Interviewer: The target is a guanylate cyclase domain-containing protein from Cryobacterium sp. Sr8: MHWHDQAVRSAVAEHGGEEVKEIGDGFFLAFDDTDRAIEAMIALQRRLAQQRDTQGFAPSIRVGIHAAEATRVASDYSGTGVNIAARIAAAASGSEILVSETSLSGSRRSFGETGRRSLELKGISGPTSVVSIDWR

The starting nanobody, numbered sequentially along its chain, is: QVQLVESGGGLVQPGGSLRLSCAASRSVSSFGEYGWYRQAPGKERESVASHILNAILDYADSVKGRFTISRDNAKNTVYLQMNSLKPEDTAVYYCTTLLPGEDRMSWGQGTQVTVSS

Predicted complex (target, then binder):
Amino acid sequence: MHWHDQAVRSAVAEHGGEEVKEIGDGFFLAFDDTDRAIEAMIALQRRLAQQRDTQGFAPSIRVGIHAAEATRVASDYSGTGVNIAARIAAAASGSEILVSETSLSGSRRSFGETGRRSLELKGISGPTSVVSIDWR
Amino acid sequence: QVQLVESGGGLVQPGGSLRLSCAASRSVSSFGEYGWYRQAPGKERESVASHILNAILDYADSVKGRFTISRDNAKNTVYLQMNSLKPEDTAVYYCTTLLPGEDRMSWGQGTQVTVSS
């Protein structure tokens, strides 16, 4: 098990999330609300940055967050929103946390931002507005 | 920015097979997402197949079980294997990707696939 896997799982456990499944060398995670998801990913990025400073290497992890209604089937989730989150993550730069703007409208907490942009995502009509979260 | 060039289209009989190729100007291993769209005459473009984060495969319902997306990192090429072709699959097929950090998808010029008796 890679040490960064432990960092992910700790952030998930500390913020009330669920590890739904591993996908390639990453994870699909579920949280009850956007605030918990963002807080968990900020904690993760900071932990990885600290390990990079102290141990010389940590992966640059790309994060995509999207809140959606989804149908749980067995041990997994289904729905258009699941693929949107994956596509947002795929569009992120290394060490970036991207959150869809619609997901932030339900947030009770103010998070710092480093930028906003509109993404052209495959299979989705029209642009998807995303916010890059300042986690430092 | 990436250039994408499709090839392998043509005329094929119903039930036949074709493999489309997409040559890329950058390493395909760096694509977070890549895939194929198609556009039939008089219709809007539709997503056909995509590969997300090297793990998630997303196929249109109309092509599931018949089409397979893949890549060859050594040849720097993305493929679409199309089996059991139907006249409804007649369209221009476009290779696409959204590179990390960019807002716009990159598109190839397209390759025509015609399925006709």
């Amino acid at each position: 098990m890679h040490w960064h896997d432990q960092a992910v799982r700790s952030a998930v456990a500390e913020h009330g999330g669920e590890e739904v499944k591993e996908i390639g060398d990453g994870f699909f995670l579920a949280f009850d609300d956007t605030d918990r998801a963002i807080e968990a990913m900020i904690a993760l990025q900071r932990r990885l940055a600290q390990q990079r400073d102290t141990q010389g290497f940590a992966p640059s992890i790309r994060v995509g967050i999207h809140a959606a209604e989804a149908t749980r089937v067995a041990s997994d989730y289904s729905g258009t929103g699941v693929n949107i989150a994956a596509r947002i993550a795929a569009a992120a730069s290394g060490s970036e946390i991207l959150v869809s703007e619609t997901s932030l409208s339900g947030s009770r907490r103010s998070f710092g931002e480093t930028g906003r942009r509109s993404l052209e995502l495959k299979g989705i009509s029209g642009p998807t507005s995303v916010v890059s979260i300042d986690w430092r | 920015q990436v250039q994408l060039v499709e090839s392998g289209g043509g005329l094929v009989q119903p039930g036949g097979s074709l493999r489309l190729s997409c040559a890329a100007s950058r390493s395909v291993s760096s694509f977070g997402e890549y895939g194929w769209y198609r556009q039939a005459p008089g219709k809007e473009r539709e997503s056909v197949a995509s590969h997300i984060l090297n793990a998630i495969l997303d196929y249109a319902d109309s092509v599931k079980g018949r089409f397979t997306i893949s890549r060859d990192n050594a040849k720097n090429t993305v493929y679409l294997q199309m089996n059991s072709l139907k006249p409804e699959d007649t369209a221009v097929y476009y290779c696409t990707t959204l590179l990390p950090g960019e807002d716009r998808m990159s598109w190839g010029q397209g390759t025509q696939v015609t399925v006709s008796s």

Designer: Every structure and change in binding here is computed, not measured.

Interviewer: Does G35D/I52K damage binding to the target?

Designer: It does; predicted binding suffers badly. The binder's G35, in CDR1, grazes the target's K122, and I52, in CDR2, rests against the target's helical A86 and R87. The variant has no reliable placement, so its contacts are unknown. Lysine beside R87 could be repelled, and aspartate may not fit glycine's space.

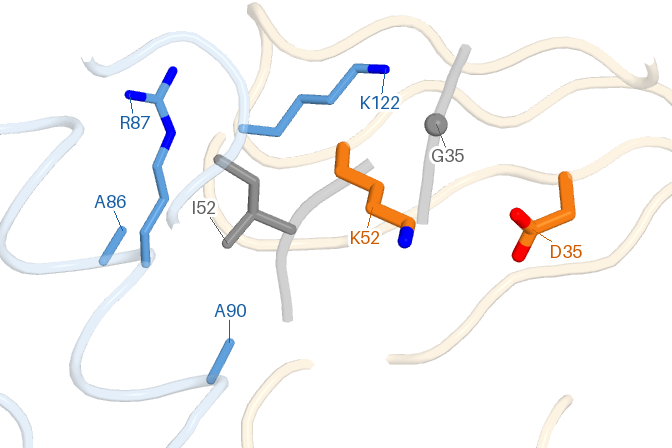
G35D/I52K near target A86, R87, A90 and K122, with old side chains gray, new ones orange and target residues blue. Each close-up shows one of several predicted models, with close polar atoms joined by dashes; some don't hold up in repeat predictions, and the text doesn't count them.

Interviewer: Is G32L/L99K a stronger or weaker binder than the working design?

Designer: Much weaker, by prediction. G32 in CDR1 brushes the target's R62 and A90, while L99 in CDR3 just reaches its A91. No trustworthy arrangement emerges for the variant. Leucine may crowd that spot, or lysine's charge may suit the alanine surface poorly.

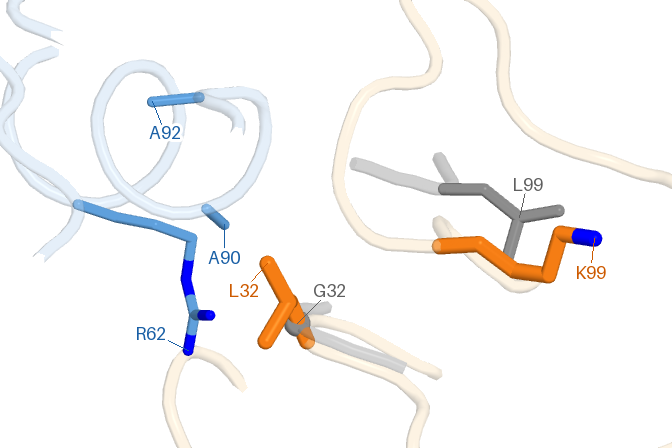
G32L/L99K beside target R62, A90 and A92.

Interviewer: If the binder carried L99A/D103F, would binding get stronger?

Designer: No, it is expected to weaken. Alanine shortens the marginal L99, while phenylalanine replaces a CDR3 aspartate that leans on the target's L119 and hydrogen-bonds to its E120, backbone to backbone. The new complex is uncertain, but a bulky ring might disturb that pairing.

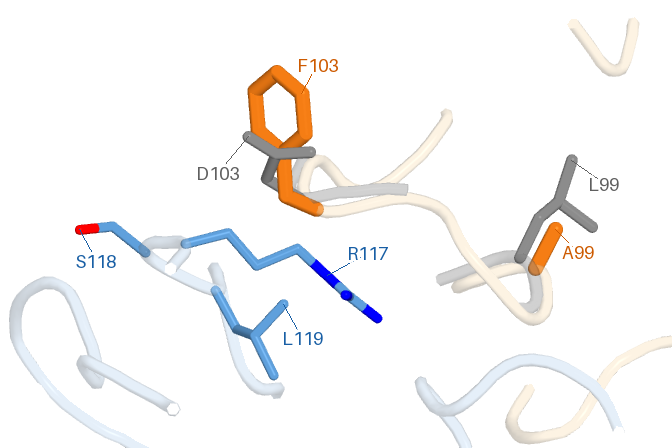
L99A/D103F with target R117, S118 and L119.

Interviewer: Which word fits the binding of E33K/I52Q/P100L, stronger or weaker?

Designer: Weaker, by a wide predicted margin, with no dependable geometry. E33 in CDR1 lies against the target's R87 and K122 and forms a salt bridge with R87, so lysine would swap attraction for repulsion. Glutamine also makes the I52 contact polar, and leucine replaces a CDR3 proline skimming the target's R62 and A90 through S93. Any of these could contribute.

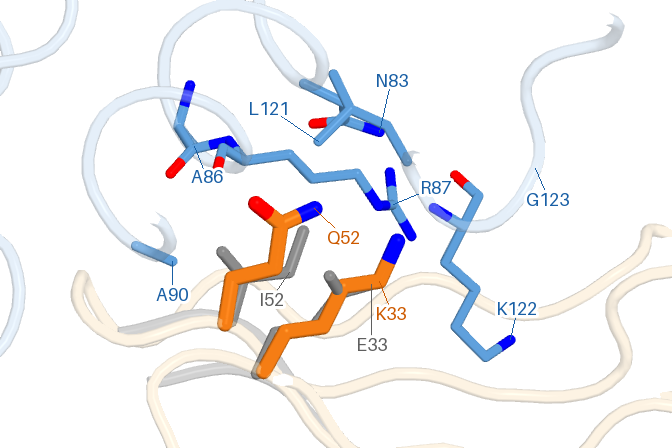
E33K/I52Q laid onto the earlier design's pose, near target N83, A86, R87, A90 and L121 through G123.

Interviewer: What effect does S50N/I56L/D58V have on affinity?

Designer: Computed affinity falls sharply. In CDR2, S50 hydrogen-bonds to the target's R87 and touches K122, I56 lightly meets its I23, N83 and A86, and D58 makes a hydrogen bond to N83 and a salt bridge to R87. The variant's position is unresolved. Valine cannot supply D58's polar interactions, which is one plausible cause.

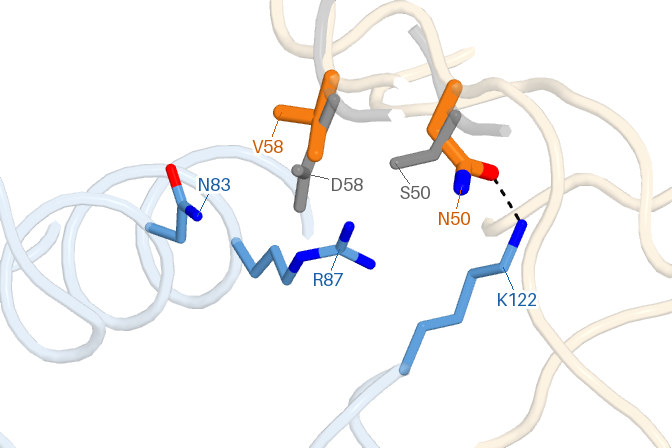
S50N/D58V alongside target N83, R87 and K122.

Interviewer: Does P100T/D103Y harm binding?

Designer: It does, severely, in the prediction, and no convincing complex results. Threonine removes proline's restraint on CDR3, and tyrosine puts a ring where the binder pairs with the target's E120. That echoes D103F, though neither aromatic mutation appears alone.

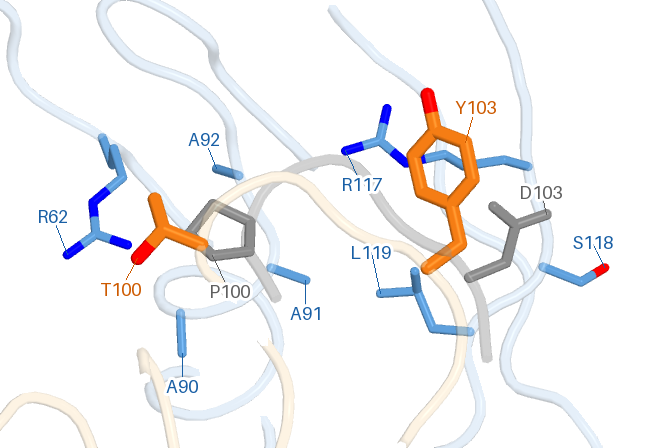
P100T/D103Y near target R62, A90 through A92 and R117 through L119.

Interviewer: How does I52V/L98N/P100L compare with the working design, stronger or weaker?

Designer: It is modelled as far weaker, with no clear placement. Valine trims a carbon from the side chain covering the target's A86 and R87, asparagine makes CDR3's nonpolar L98 contact with the target's A91 polar, and the proline goes again. Poorer cover of the helix and a looser loop are both possible explanations.

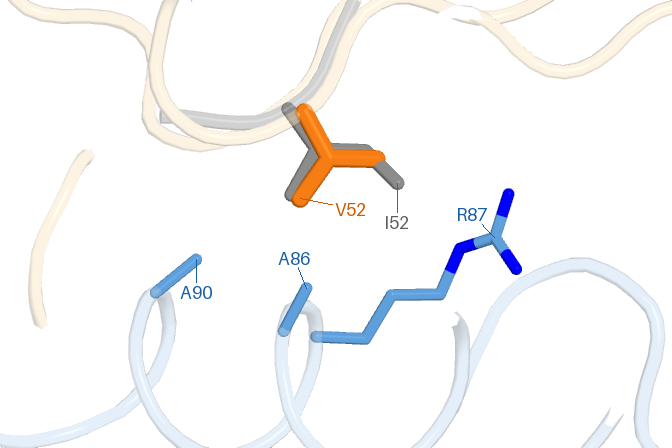
I52V against target A86, R87 and A90.

Interviewer: Would E33Y/I52V strengthen binding?

Designer: No, predicted binding weakens greatly. Tyrosine can lie against arginine, but it cannot reproduce E33's salt bridge to the target's R87, and valine shortens another side chain touching that arginine. Thinning both contacts may be too costly, though the variant's own contacts are unclear.

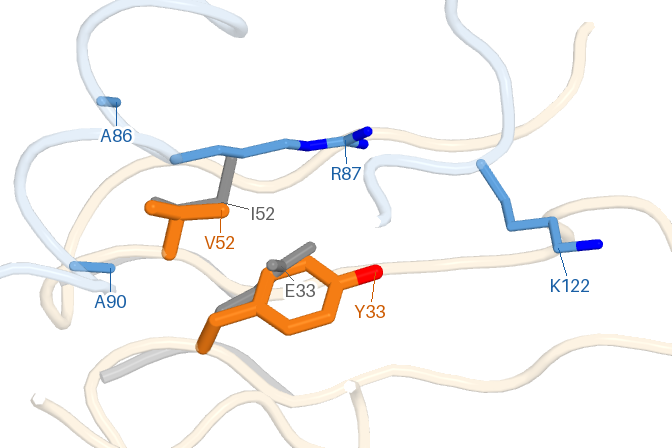
E33Y/I52V with target A86, R87, A90 and K122.

Interviewer: Stronger or weaker for S50G/D103S?

Designer: Stronger, by prediction, and it becomes the working design. G50 gives up serine's hydrogen bond to the target's R87 and only grazes K122. S103 loses the contact with the target's L119 but keeps the backbone bond to E120. The binder's E33 also sits less snugly against R87 and K122. These losses don't explain the gain. Perhaps removing a negative charge near E120 helps, or glycine relieves crowding.

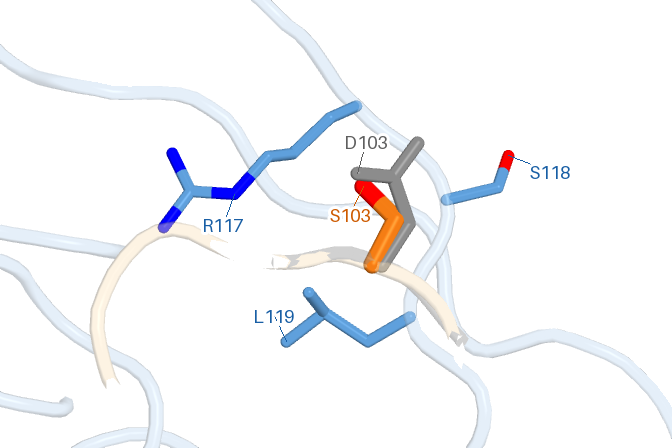
D103S beside target R117, S118 and L119.

Interviewer: On that background, what does D58S/P100L do to affinity?

Designer: Expected affinity drops steeply, and the docking becomes unreliable. Serine lacks the charge for D58's salt bridge with the target's R87. P100 meets the target only lightly, so its value, if any, may lie in shaping CDR3.

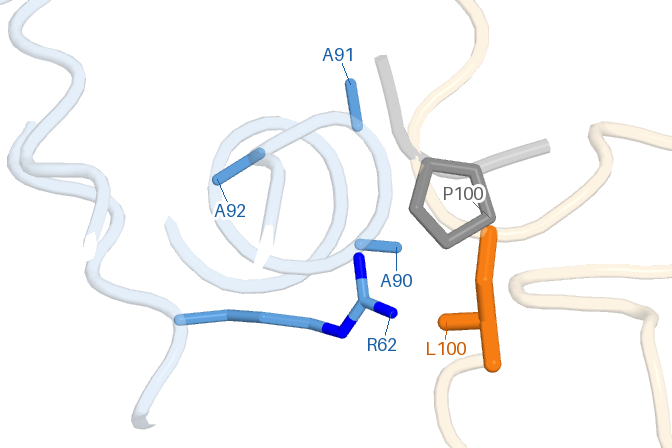
P100L near target R62, A90, A91 and A92.

Interviewer: Is I52T/N54Y/D58S damaging to binding?

Designer: It is; modelled binding suffers heavily. Threonine puts a hydroxyl into the I52 contact with the target's A86 and R87, tyrosine enlarges a CDR2 residue with no lasting target contact, and serine again removes the salt bridge. With no credible structure for the variant, I can only suspect the weakened hold on R87.

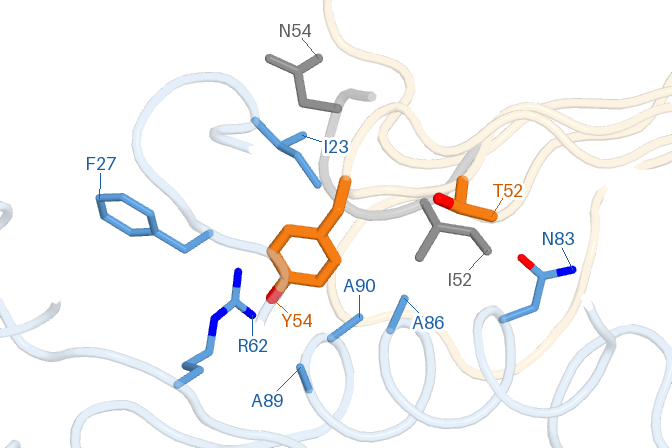
I52T/N54Y among target I23, F27, R62, N83, A86, A89 and A90.

Interviewer: Does L53Y/T96S bind more strongly or more weakly than the working design?

Designer: Far more weakly, the prediction says, and its placement is doubtful. L53 in CDR2 sits on the target's A86 and A90, while T96 in CDR3 brushes its K122. Tyrosine may be too large for that alanine patch, although losing threonine's methyl group could matter too.

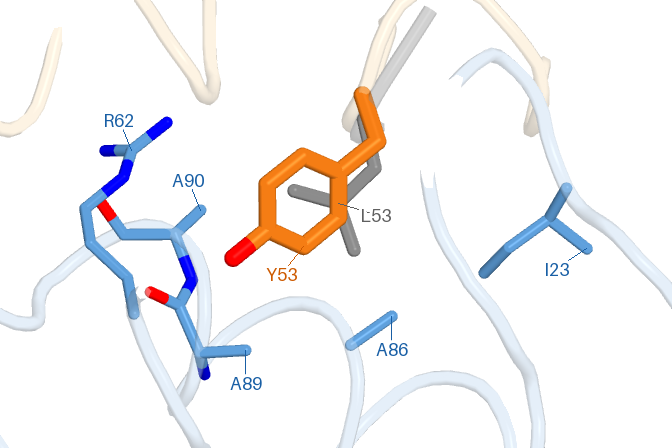
L53Y with target I23, R62, A86, A89 and A90.

Interviewer: With G32A/G50S/N54G, would binding get stronger?

Designer: No, it is predicted to weaken. A32 makes firmer contact with the target's A90, and the restored S50 regains its hydrogen bond to R87 and its contact with K122. G54, like the asparagine, has no persistent contact. However, the backbone bond from the binder's framework A49 to K122 disappears. The added contacts may come at the cost of that lysine's fit.

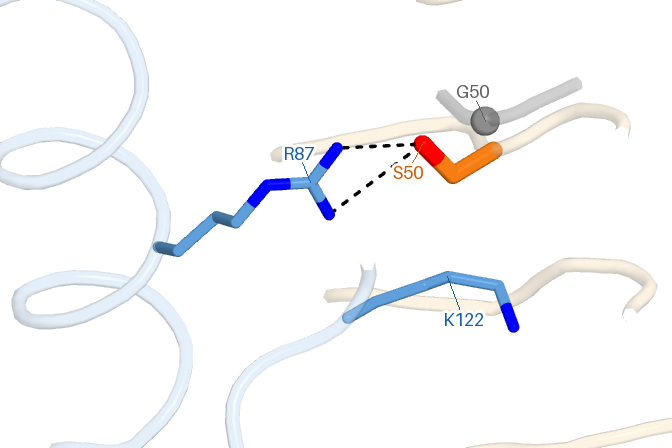
G50S next to target R87 and K122.

Interviewer: Pick the word for F31L/L53I/A55G: stronger or weaker?

Designer: Stronger, by a large computed margin, so these mutations join the working design. I53 touches the target's A89 as well as A86 and A90. Position 31 in CDR1 has no sustained contact before or after, and G55 in CDR2 gives up alanine's contact with the target's I23. Elsewhere, the binder's E33 settles back against R87 and K122, and I52 reaches N83, while L98 leaves A91. Isoleucine's branching may suit the alanine patch, and glycine may let CDR2 settle, but the credit can't be divided.

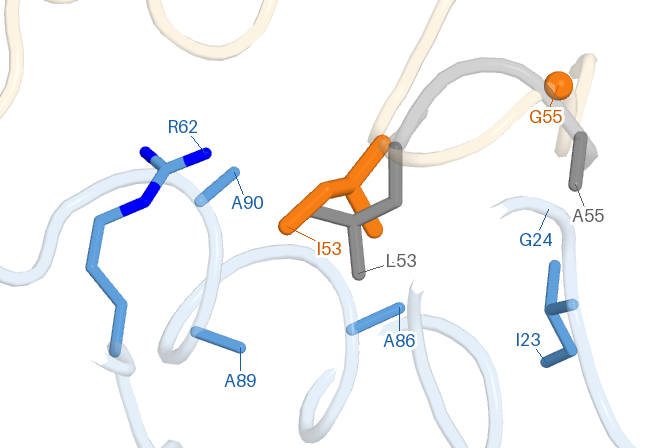
L53I/A55G near target I23, G24, R62, A86, A89 and A90.

Interviewer: How does I56F/G101A/R104W affect affinity?

Designer: Predicted affinity decreases greatly, leaving no reliable binding geometry. I56 now rests on the target's I23. In CDR3, G101 bonds backbone to backbone with the target's A91, and R104 skims its E120. Either ring could crowd the interface, and alanine might disfavor the backbone shape that glycine allows.

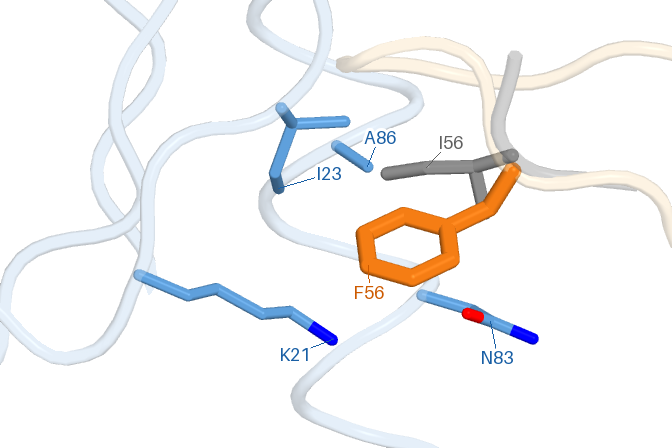
I56F laid onto the earlier design's pose, with target K21, I23, N83 and A86.

Interviewer: Does G32T/S103Q hurt binding?

Designer: It does; computed binding suffers badly. G32 only grazes the target's A90, whereas T32 presses against it and hydrogen-bonds to R62. Q103 keeps the backbone bond to E120 and adds contact with R117 and S118 on the target's strand. Yet the binder's E33 loses its close fit against R87. The larger side chains may shift the binder away from a more valuable contact.

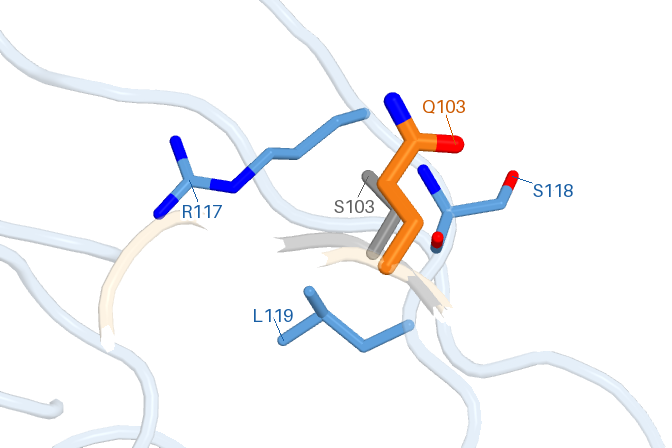
S103Q alongside target R117, S118 and L119.

Interviewer: Which design comes out best overall?

Designer: The one carrying F31L/S50G/L53I/A55G/D103S. It is predicted to bind far better than the start, with moderate confidence in its interface. Its sequence is: QVQLVESGGGLVQPGGSLRLSCAASRSVSSLGEYGWYRQAPGKERESVAGHIINGILDYADSVKGRFTISRDNAKNTVYLQMNSLKPEDTAVYYCTTLLPGESRMSWGQGTQVTVSS

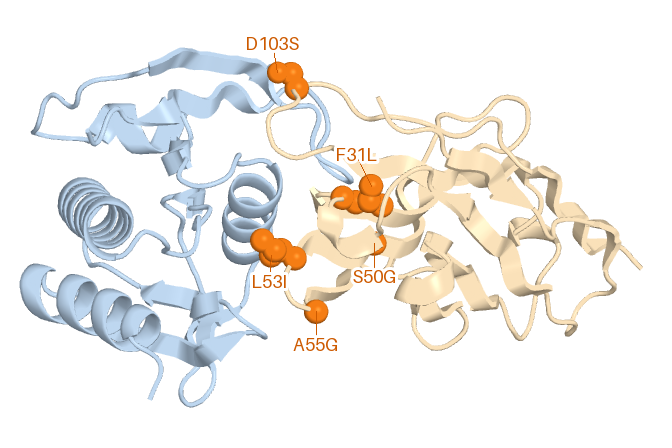
The whole final complex, with the target pale blue, the binder pale orange and side chains that differ from the start as orange spheres.

Interviewer: What does this target want from a binder?

Designer: The predictions favor acidic residues at binder positions 33 and 58, both forming salt bridges with the target's R87. They favor isoleucines at 52 and 53 to cover the helical surface of N83, A86, R87, A89 and A90, with the binder's N54 and I56 against the target's I23.

The target's K122 is the other anchor. It is held by hydrogen bonds to the framework's S47 side chain and the backbones of W36 and A49, with E33, Y37 and M105 against it. The binder's Y37 also bonds to the backbone of the target's G123. CDR3 attaches through its main chain, G101 to the target's A91, and S103 and M105 to its E120.

Small residues are favored around these anchors: glycine at 32, 50 and 55, and serine at 103. The predictions argue against removing the acids, shortening I52 or making it polar, replacing P100, or putting rings at 53, 56 or 103. Every candidate combines mutations, so these preferences are inferences, and an added contact is no guarantee of better predicted binding.